Student: The target is BIG2 domain-containing protein.

Its sequence: MKRFGALLLTTLTLTLPTACTNESEVDFEAPVYVTVDSLDGAKVTITKHQPLVVPVGENLDADAWTEGSVDNETVAAFEPGPSFHAVGVGTTSAQLTNPDTGEVYTFTLVAK

The starting binder: QEYSEDYLIKLGAKYGMKLDLYENGRLDYEEVRAKDFSDEDGKYYELTLRRKNDGSEETYRVRFDKDKRRYKRIQ

Structure prediction before any mutation:
Amino acid sequence: MKRFGALLLTTLTLTLPTACTNESEVDFEAPVYVTVDSLDGAKVTITKHQPLVVPVGENLDADAWTEGSVDNETVAAFEPGPSFHAVGVGTTSAQLTNPDTGEVYTFTLVAK
Amino acid sequence: QEYSEDYLIKLGAKYGMKLDLYENGRLDYEEVRAKDFSDEDGKYYELTLRRKNDGSEETYRVRFDKDKRRYKRIQ
């Protein structure tokens, strides 16, 4: 008489959120995206789990932009590609250089 | 702005997975490639990352949850 159990659908829904069990895998938030058109003078909030990612390329295989810096390296760090992630808590100035034009974008990272 | 949502999702998977090693506080990988696949549970992304210091490659699989804006690492 009953071909489909509502319990099966409820059970599947309850098991989809896996953040609370002993076999949970680590997960992560989507990054903050800022394009170069908006980057200069920006104030961007980041965390240890949510970096700033600046999309600059057309494919995923190359780290096209390799010149970046952070004034206070106890607060944040640069990774080629490019991206900036939190190391500690605080606020720091950061810079990214466009390799095609030599233009330097200066912005603020707020690590929480 | 001129980037597709699908490209940004893949890009986020790339850099988010590099940060999945957050207990070390520093990334020691470069991305080599990212590909998308499907299984019975839906679409997932396969990331092959190369370790900078010895060139070894590791492969990770992730799903993106659009409602939560989060990635879940799978097998």
């Amino acid at each position: 008489m009953k071909r489909f159990g509502a319990l099966l659908l409820t059970t599947l829904t309850l098991t989809l959120p896996t953040a609370c069990t002993n076999e949970s895998e680590v997960d992560f938030e989507a990054p903050v995206y800022v394009t170069v058109d908006s980057l200069d003078g920006a104030k961007v909030t980041i965390t240890k789990h949510q970096p700033l990612v600046v999309p600059v390329g057309e494919n995923l295989d190359a780290d096209a932009w390799t010149e970046g810096s952070v004034d206070n390296e106890t607060v944040a760090a640069f990774e080629p590609g490019p991206s900036f992630h939190a190391v500690g808590v605080g606020t720091t100035s950061a810079q990214l250089t466009n390799p095609d034009t030599g233009e330097v974008y200066t912005f603020t990272l707020v690590a929480k | 702005q001129e980037y597709s949502e699908d490209y940004l999702i893949k890009l986020g998977a790339k850099y988010g997975m590099k940060l999945d090693l957050y207990e070390n506080g520093r990334l020691d990988y470069e991305e080599v490639r990212a590909k998308d696949f499907s299984d019975e549970d839906g679409k997932y992304y396969e990331l092959t990352l190369r370790r900078k210091n010895d060139g070894s490659e590791e492969t990770y699989r992730v799903r993106f949850d659009k409602d939560k804006r989060r990635y879940k690492r799978i097998q």

Tutor: All structures and binding effects here are computed rather than measured.

Student: Would you keep the binder's Y3→F + L19→S + D20→Y + Y60→I variant or drop it?

Tutor: Keep it; predicted binding improves greatly, and it becomes the parent sequence. F3 gives up a hydrogen bond to target P55's backbone but adds contact with V56. Y20 reaches beyond target V26 to F28 and hydrogen-bonds to target E23, which I60 also touches. S19 keeps target P51 but loses H85. Broader packing may explain the gain, though no single replacement can be credited.

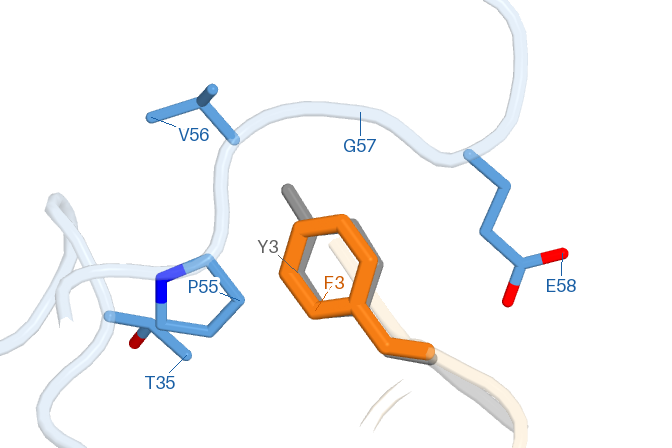
Y3→F beside target T35, P55 and V56, with the old side chain gray, the new one orange and target residues blue. These views use one predicted model apiece and draw its polar contacts as dashes; the text goes by what most predictions agree on, which may be fewer bonds.

Student: Does L11→M + K18→R + F64→G + R73→E weaken the interaction?

Tutor: Yes, the predicted interaction weakens sharply. M11 leaves target V53 and P55 for L60, and G64 loses target A30. E73 retains backbone pairing with target V26 but loses target E23 and S24, plausibly because an acid suits this acidic stretch poorly. R18 preserves the salt bridge to target E79.

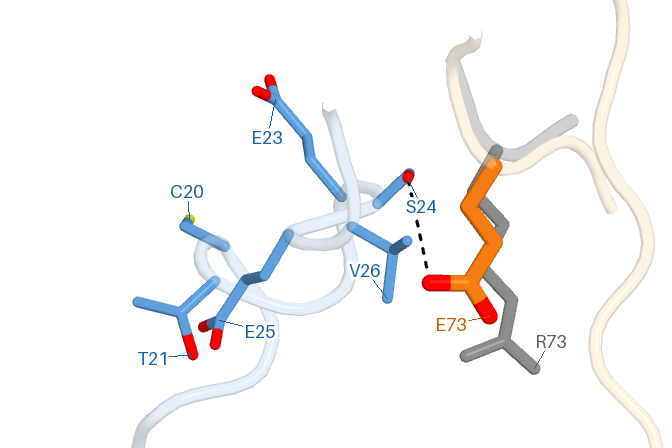
R73→E near target E23, S24, E25 and V26.

Student: Should I expect L11→D + G12→A + Y22→F + R73→A to boost binding?

Tutor: No, expect a steep decline. The binder shifts, and the replaced positions lose their hold on the target, including V53, P55, Y33, H85 and V26. Putting charged aspartate against the nonpolar patch that L11 covers is one likely cost.

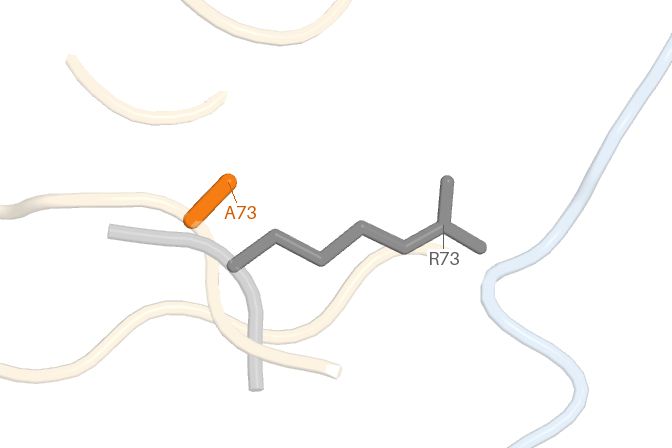
R73→A, with the old binder laid onto the new pose.

Student: With R70→E + Y71→I, would you call the result a stronger or weaker binder?

Tutor: Much weaker, as predicted, with no reliable placement on the target. In the parent sequence, R70 forms salt bridges to target D27 and E29, while Y71 pairs backbones with target F28 and rests against F28 through A30. Glutamate probably repels those acids, and isoleucine lacks the broad ring.

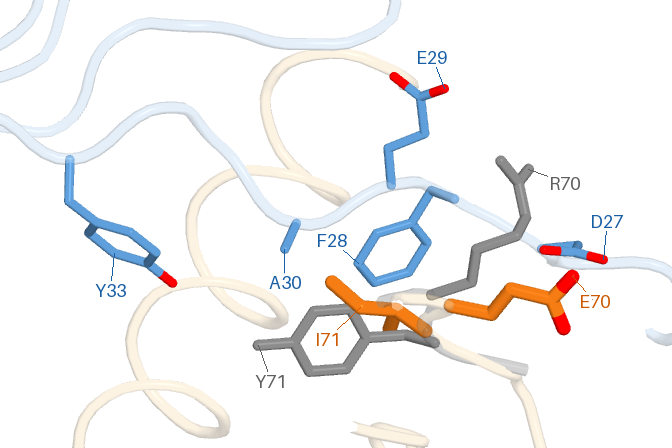
R70→E + Y71→I laid onto the earlier pose, near target D27 through A30.

Student: Would you keep or drop G12→N + E23→Q + R26→K + Y71→R?

Tutor: Drop it; predicted binding suffers badly, and the pose is uncertain. Besides Y71's packing, the replacements put at risk G12's backbone hydrogen bond to target Y33, binder E23's to target H49, and R26's salt bridge to target E23.

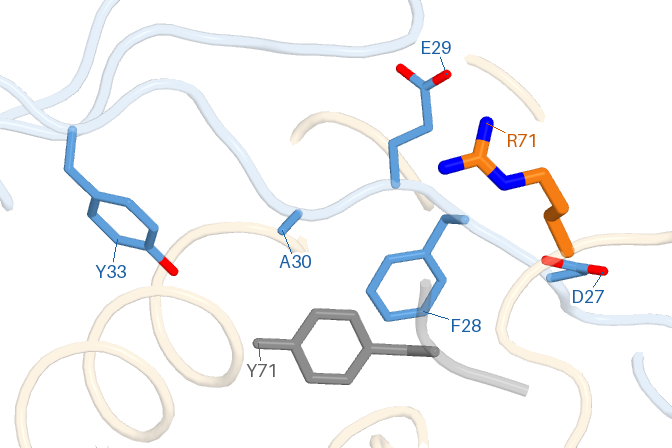
Y71→R laid onto the earlier pose, near target F28, A30 and Y33.

Student: Does S4→N + Y71→S weaken the interaction?

Tutor: Yes, severely in the prediction, leaving no trustworthy pose. S4 normally hydrogen-bonds to target E58. Serine at 71 could still offer backbone pairing, so the missing ring is a reasonable suspect, although its effect is not isolated.

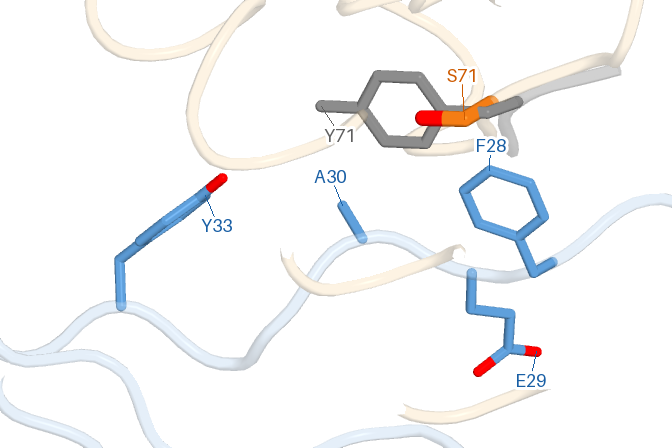
Y71→S near target F28, E29, A30 and Y33.

Student: Should I expect Q1→N + F3→L + G12→Y + E23→W to boost binding?

Tutor: No, expect a large decline, with no dependable arrangement of the complex. Q1 and F3 ordinarily meet target D37, T35, P55 and V56. Bulky rings at binder positions 12 and 23 might crowd target Y33 and H49.

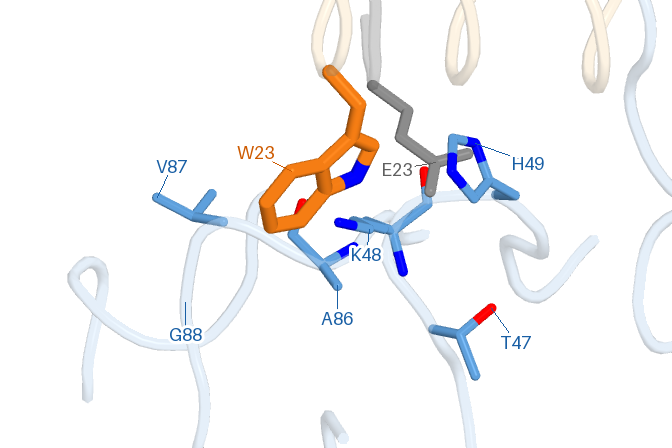
Binder E23→W near target K48, H49 and V87.

Student: Would R26→I + R69→K make a stronger or weaker binder?

Tutor: Neither; predicted binding is comparable, so the parent sequence stays. I26 loses the salt bridge to target E23, suggesting it is dispensable. K69 keeps the hydrogen bond to target A30, which uses only backbone atoms.

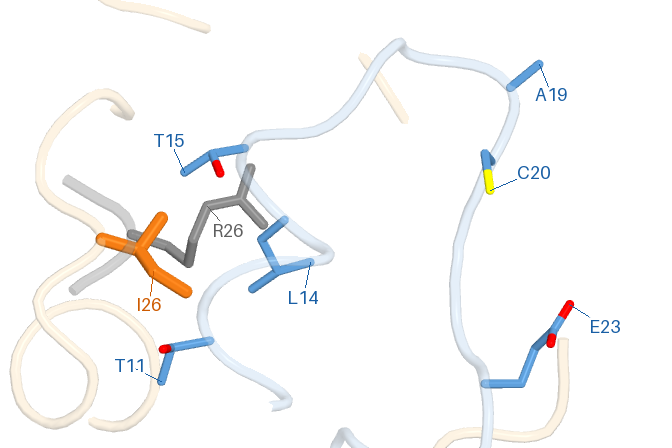
R26→I near target L14, C20 and E23.

Student: Would you keep or drop F3→M + Y20→H + F64→L + R73→N?

Tutor: Either way; predicted binding hardly shifts, and the parent sequence stands. M3 still covers target P55 and V56, H20 retains target F28, and L64 loses target A30. N73 keeps backbone pairing with target V26 and hydrogen-bonds to S24's backbone, perhaps offsetting the losses.

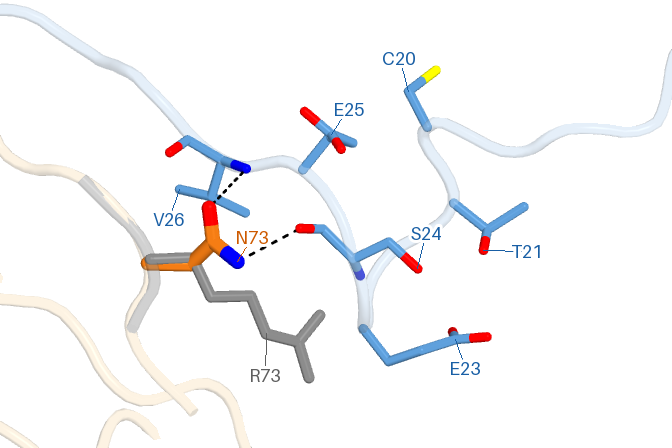
R73→N near target S24, E25 and V26.

Student: Does A13→W + S19→E + Y29→V + R70→V weaken the interaction?

Tutor: Yes, the modelled interaction is far weaker and the binder moves. W13 rests against target F28, but V70 forfeits the salt bridges to target D27 and E29, and E19 brings negative charge near target E79. Binder Y15 also loses target V53 and S83. Poorer charge matching probably contributes.

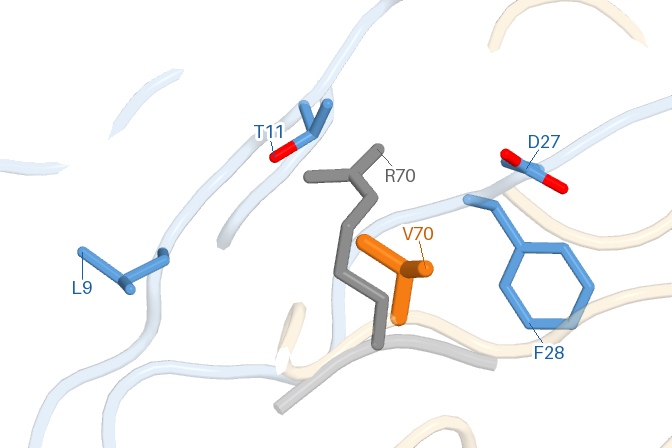
R70→V near target D27 and F28, with the old binder laid onto the new pose.

Student: Should I expect E23→Y + E58→T + I60→Y + R70→K to boost binding?

Tutor: No, expect a decline. Y23 stays against target K48 and H49 but lacks the hydrogen bond, and K70 bridges to target D27 while merely touching E29. T58 loses target C20, and Y60 trades target E23 for V26. The missing polar bonds may be the cost.

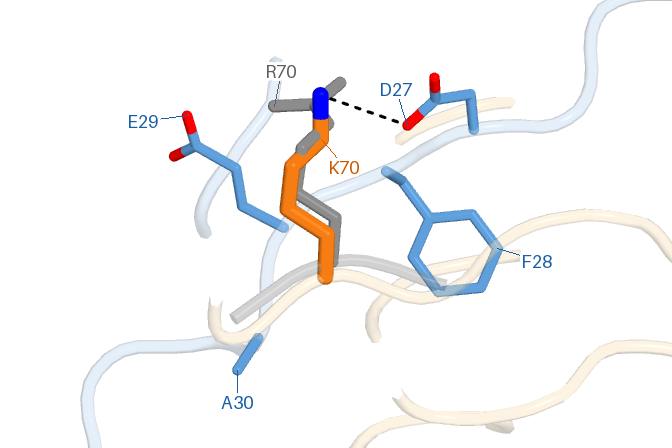
R70→K near target D27, F28 and E29.

Student: Would you call L8→V + R26→Q + Y71→E + K72→R a stronger or weaker binder?

Tutor: Far weaker by prediction, without a credible pose. Valine may fall short where L8 meets target Y33 and P55, and E71 substitutes an acid for a ring beside target D27 and E29.

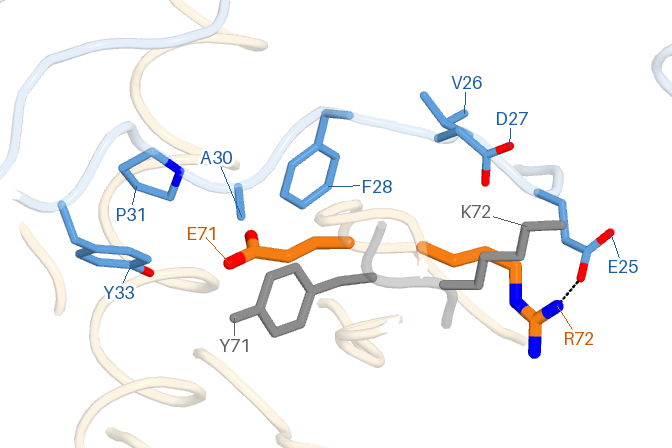
Y71→E + K72→R near target V26, D27, F28 and A30.

Student: Would you keep or drop K10→I + M17→F?

Tutor: Keep it; predicted binding improves, making this the parent sequence. K10 has no stable target contact, whereas I10 meets target L60. F17 covers target V26 and F28 as methionine does, perhaps more snugly. Binder K14 gains target L60 and a salt bridge to D61, and binder L47 reaches target F28. Either replacement, or both, could be responsible.

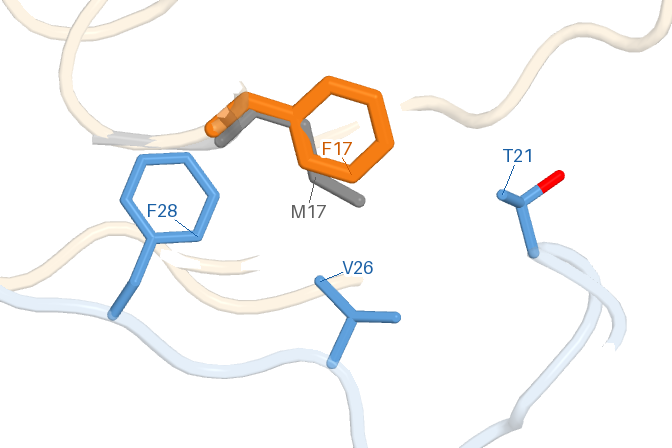
M17→F near target T21, V26 and F28.

Student: Does L8→V + E58→R + R70→K + Y71→F weaken the interaction?

Tutor: Yes, the computed interaction weakens greatly. V8 loses target P55, K70 makes no salt bridge to target D27 or E29, and binder K14 releases target L60 and D61. F71 retains backbone pairing and most packing, while R58 has no stable contact. Seemingly conservative replacements may add up to substantial damage.

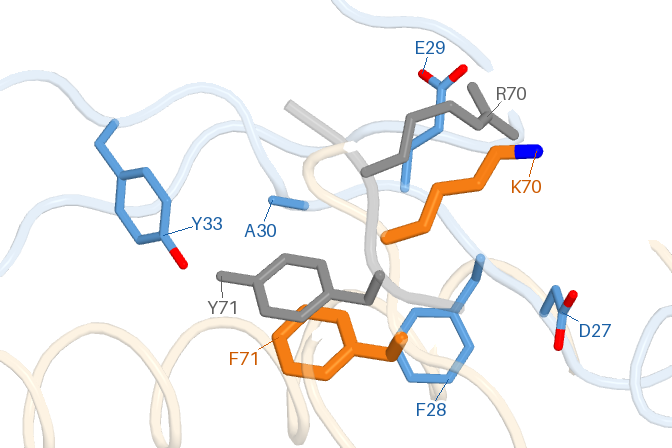
R70→K + Y71→F near target D27 through A30.

Student: Should I expect F17→M + R26→L to boost binding?

Tutor: No, expect essentially no change; the parent sequence stays. M17 keeps target F28 but loses V26, while L26 settles against target C20. This hints that I10 matters more than F17 in the earlier gain, unless L26 compensates.

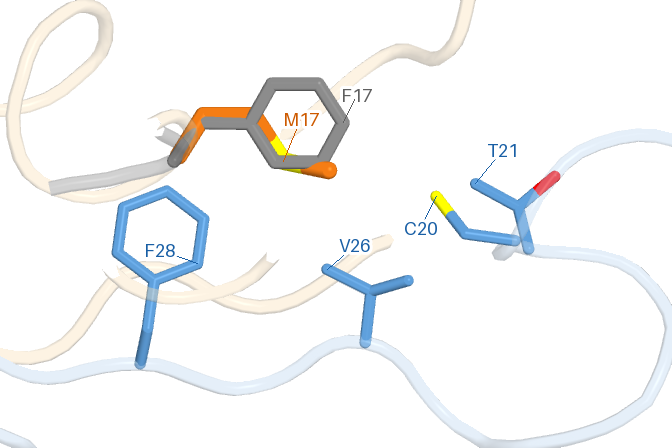
F17→M near target C20, V26 and F28.

Student: Would D28→R + F64→D make a stronger or weaker binder?

Tutor: Much weaker in the prediction, and its placement is unresolved. Binder D28 has no lasting target contact, while F64 touches target A30. The design with L64 loses that contact without harm, so contacts alone don't explain this. Aspartate might disturb the binder's own strand.

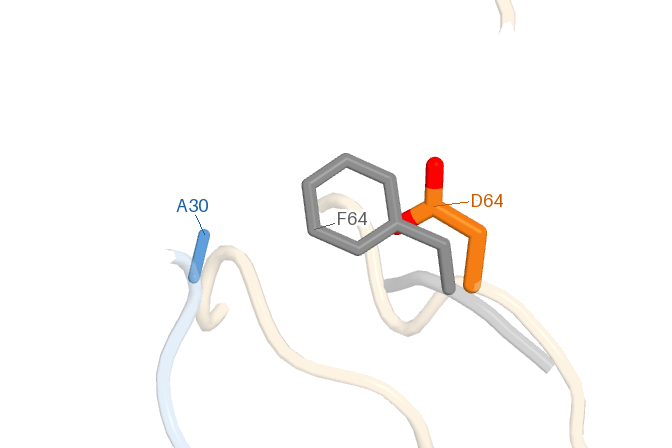
F64→D laid onto the earlier pose, near target A30.

Student: Would you keep or drop Y20→R + Y22→R + E23→V + R69→K?

Tutor: Drop it; predicted binding suffers heavily. R22 gains a salt bridge to target E79, but R20 only grazes target V26 and F28, and V23 loses target K48 and H49. K69 preserves backbone pairing. The added bridge apparently cannot repay the lost packing and hydrogen bonds.

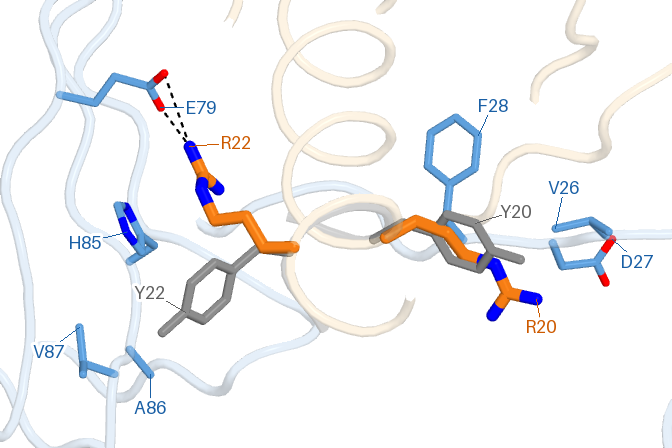
Y20→R + Y22→R near target V26, F28, E79 and H85.

Student: Which design is best overall?

Tutor: The one carrying Y3→F + K10→I + M17→F + L19→S + D20→Y + Y60→I. It has a confidently modelled interface and is predicted to bind far better than the start.

Its sequence: QEFSEDYLIILGAKYGFKSYLYENGRLDYEEVRAKDFSDEDGKYYELTLRRKNDGSEETIRVRFDKDKRRYKRIQ

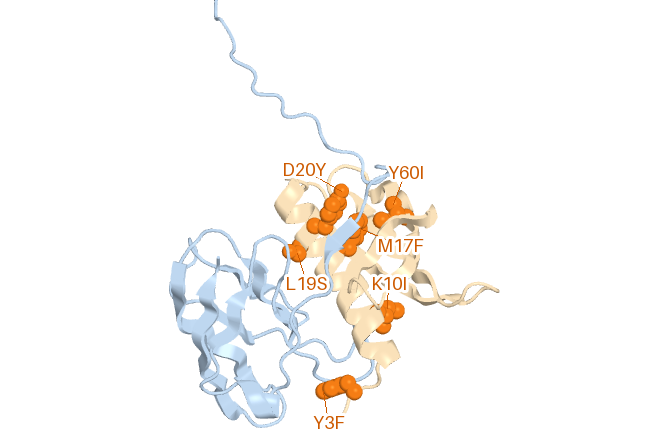
The final complex, with the target pale blue, the binder pale orange and side chains that differ from the start as orange spheres.

Student: What does this target want from a binder?

Tutor: Because replacements come in groups, individual preferences are inferences. The predictions favor a binder strand whose positions 69, 71 and 73 pair backbones with target A30, F28 and V26, with arginine at 70 for target D27 and E29 and tyrosine at 71. Every design altering 70 or 71 fares worse.

They also favor nonpolar side chains at binder positions 3, 8, 10 and 11 over target Y33, V53, P55 and L60, glycine at 12, tyrosine at 15, phenylalanine or methionine at 17, and a ring at 20 against target F28. Binder K14, K18 and E23 supply polar partners for target D61, E79 and H49. Binder position 26 appears tolerant.

They argue against acids at binder positions 11, 19, 64, 70, 71 and 73, enlarging G12, shortening L8, and trading aromatic packing for extra charge.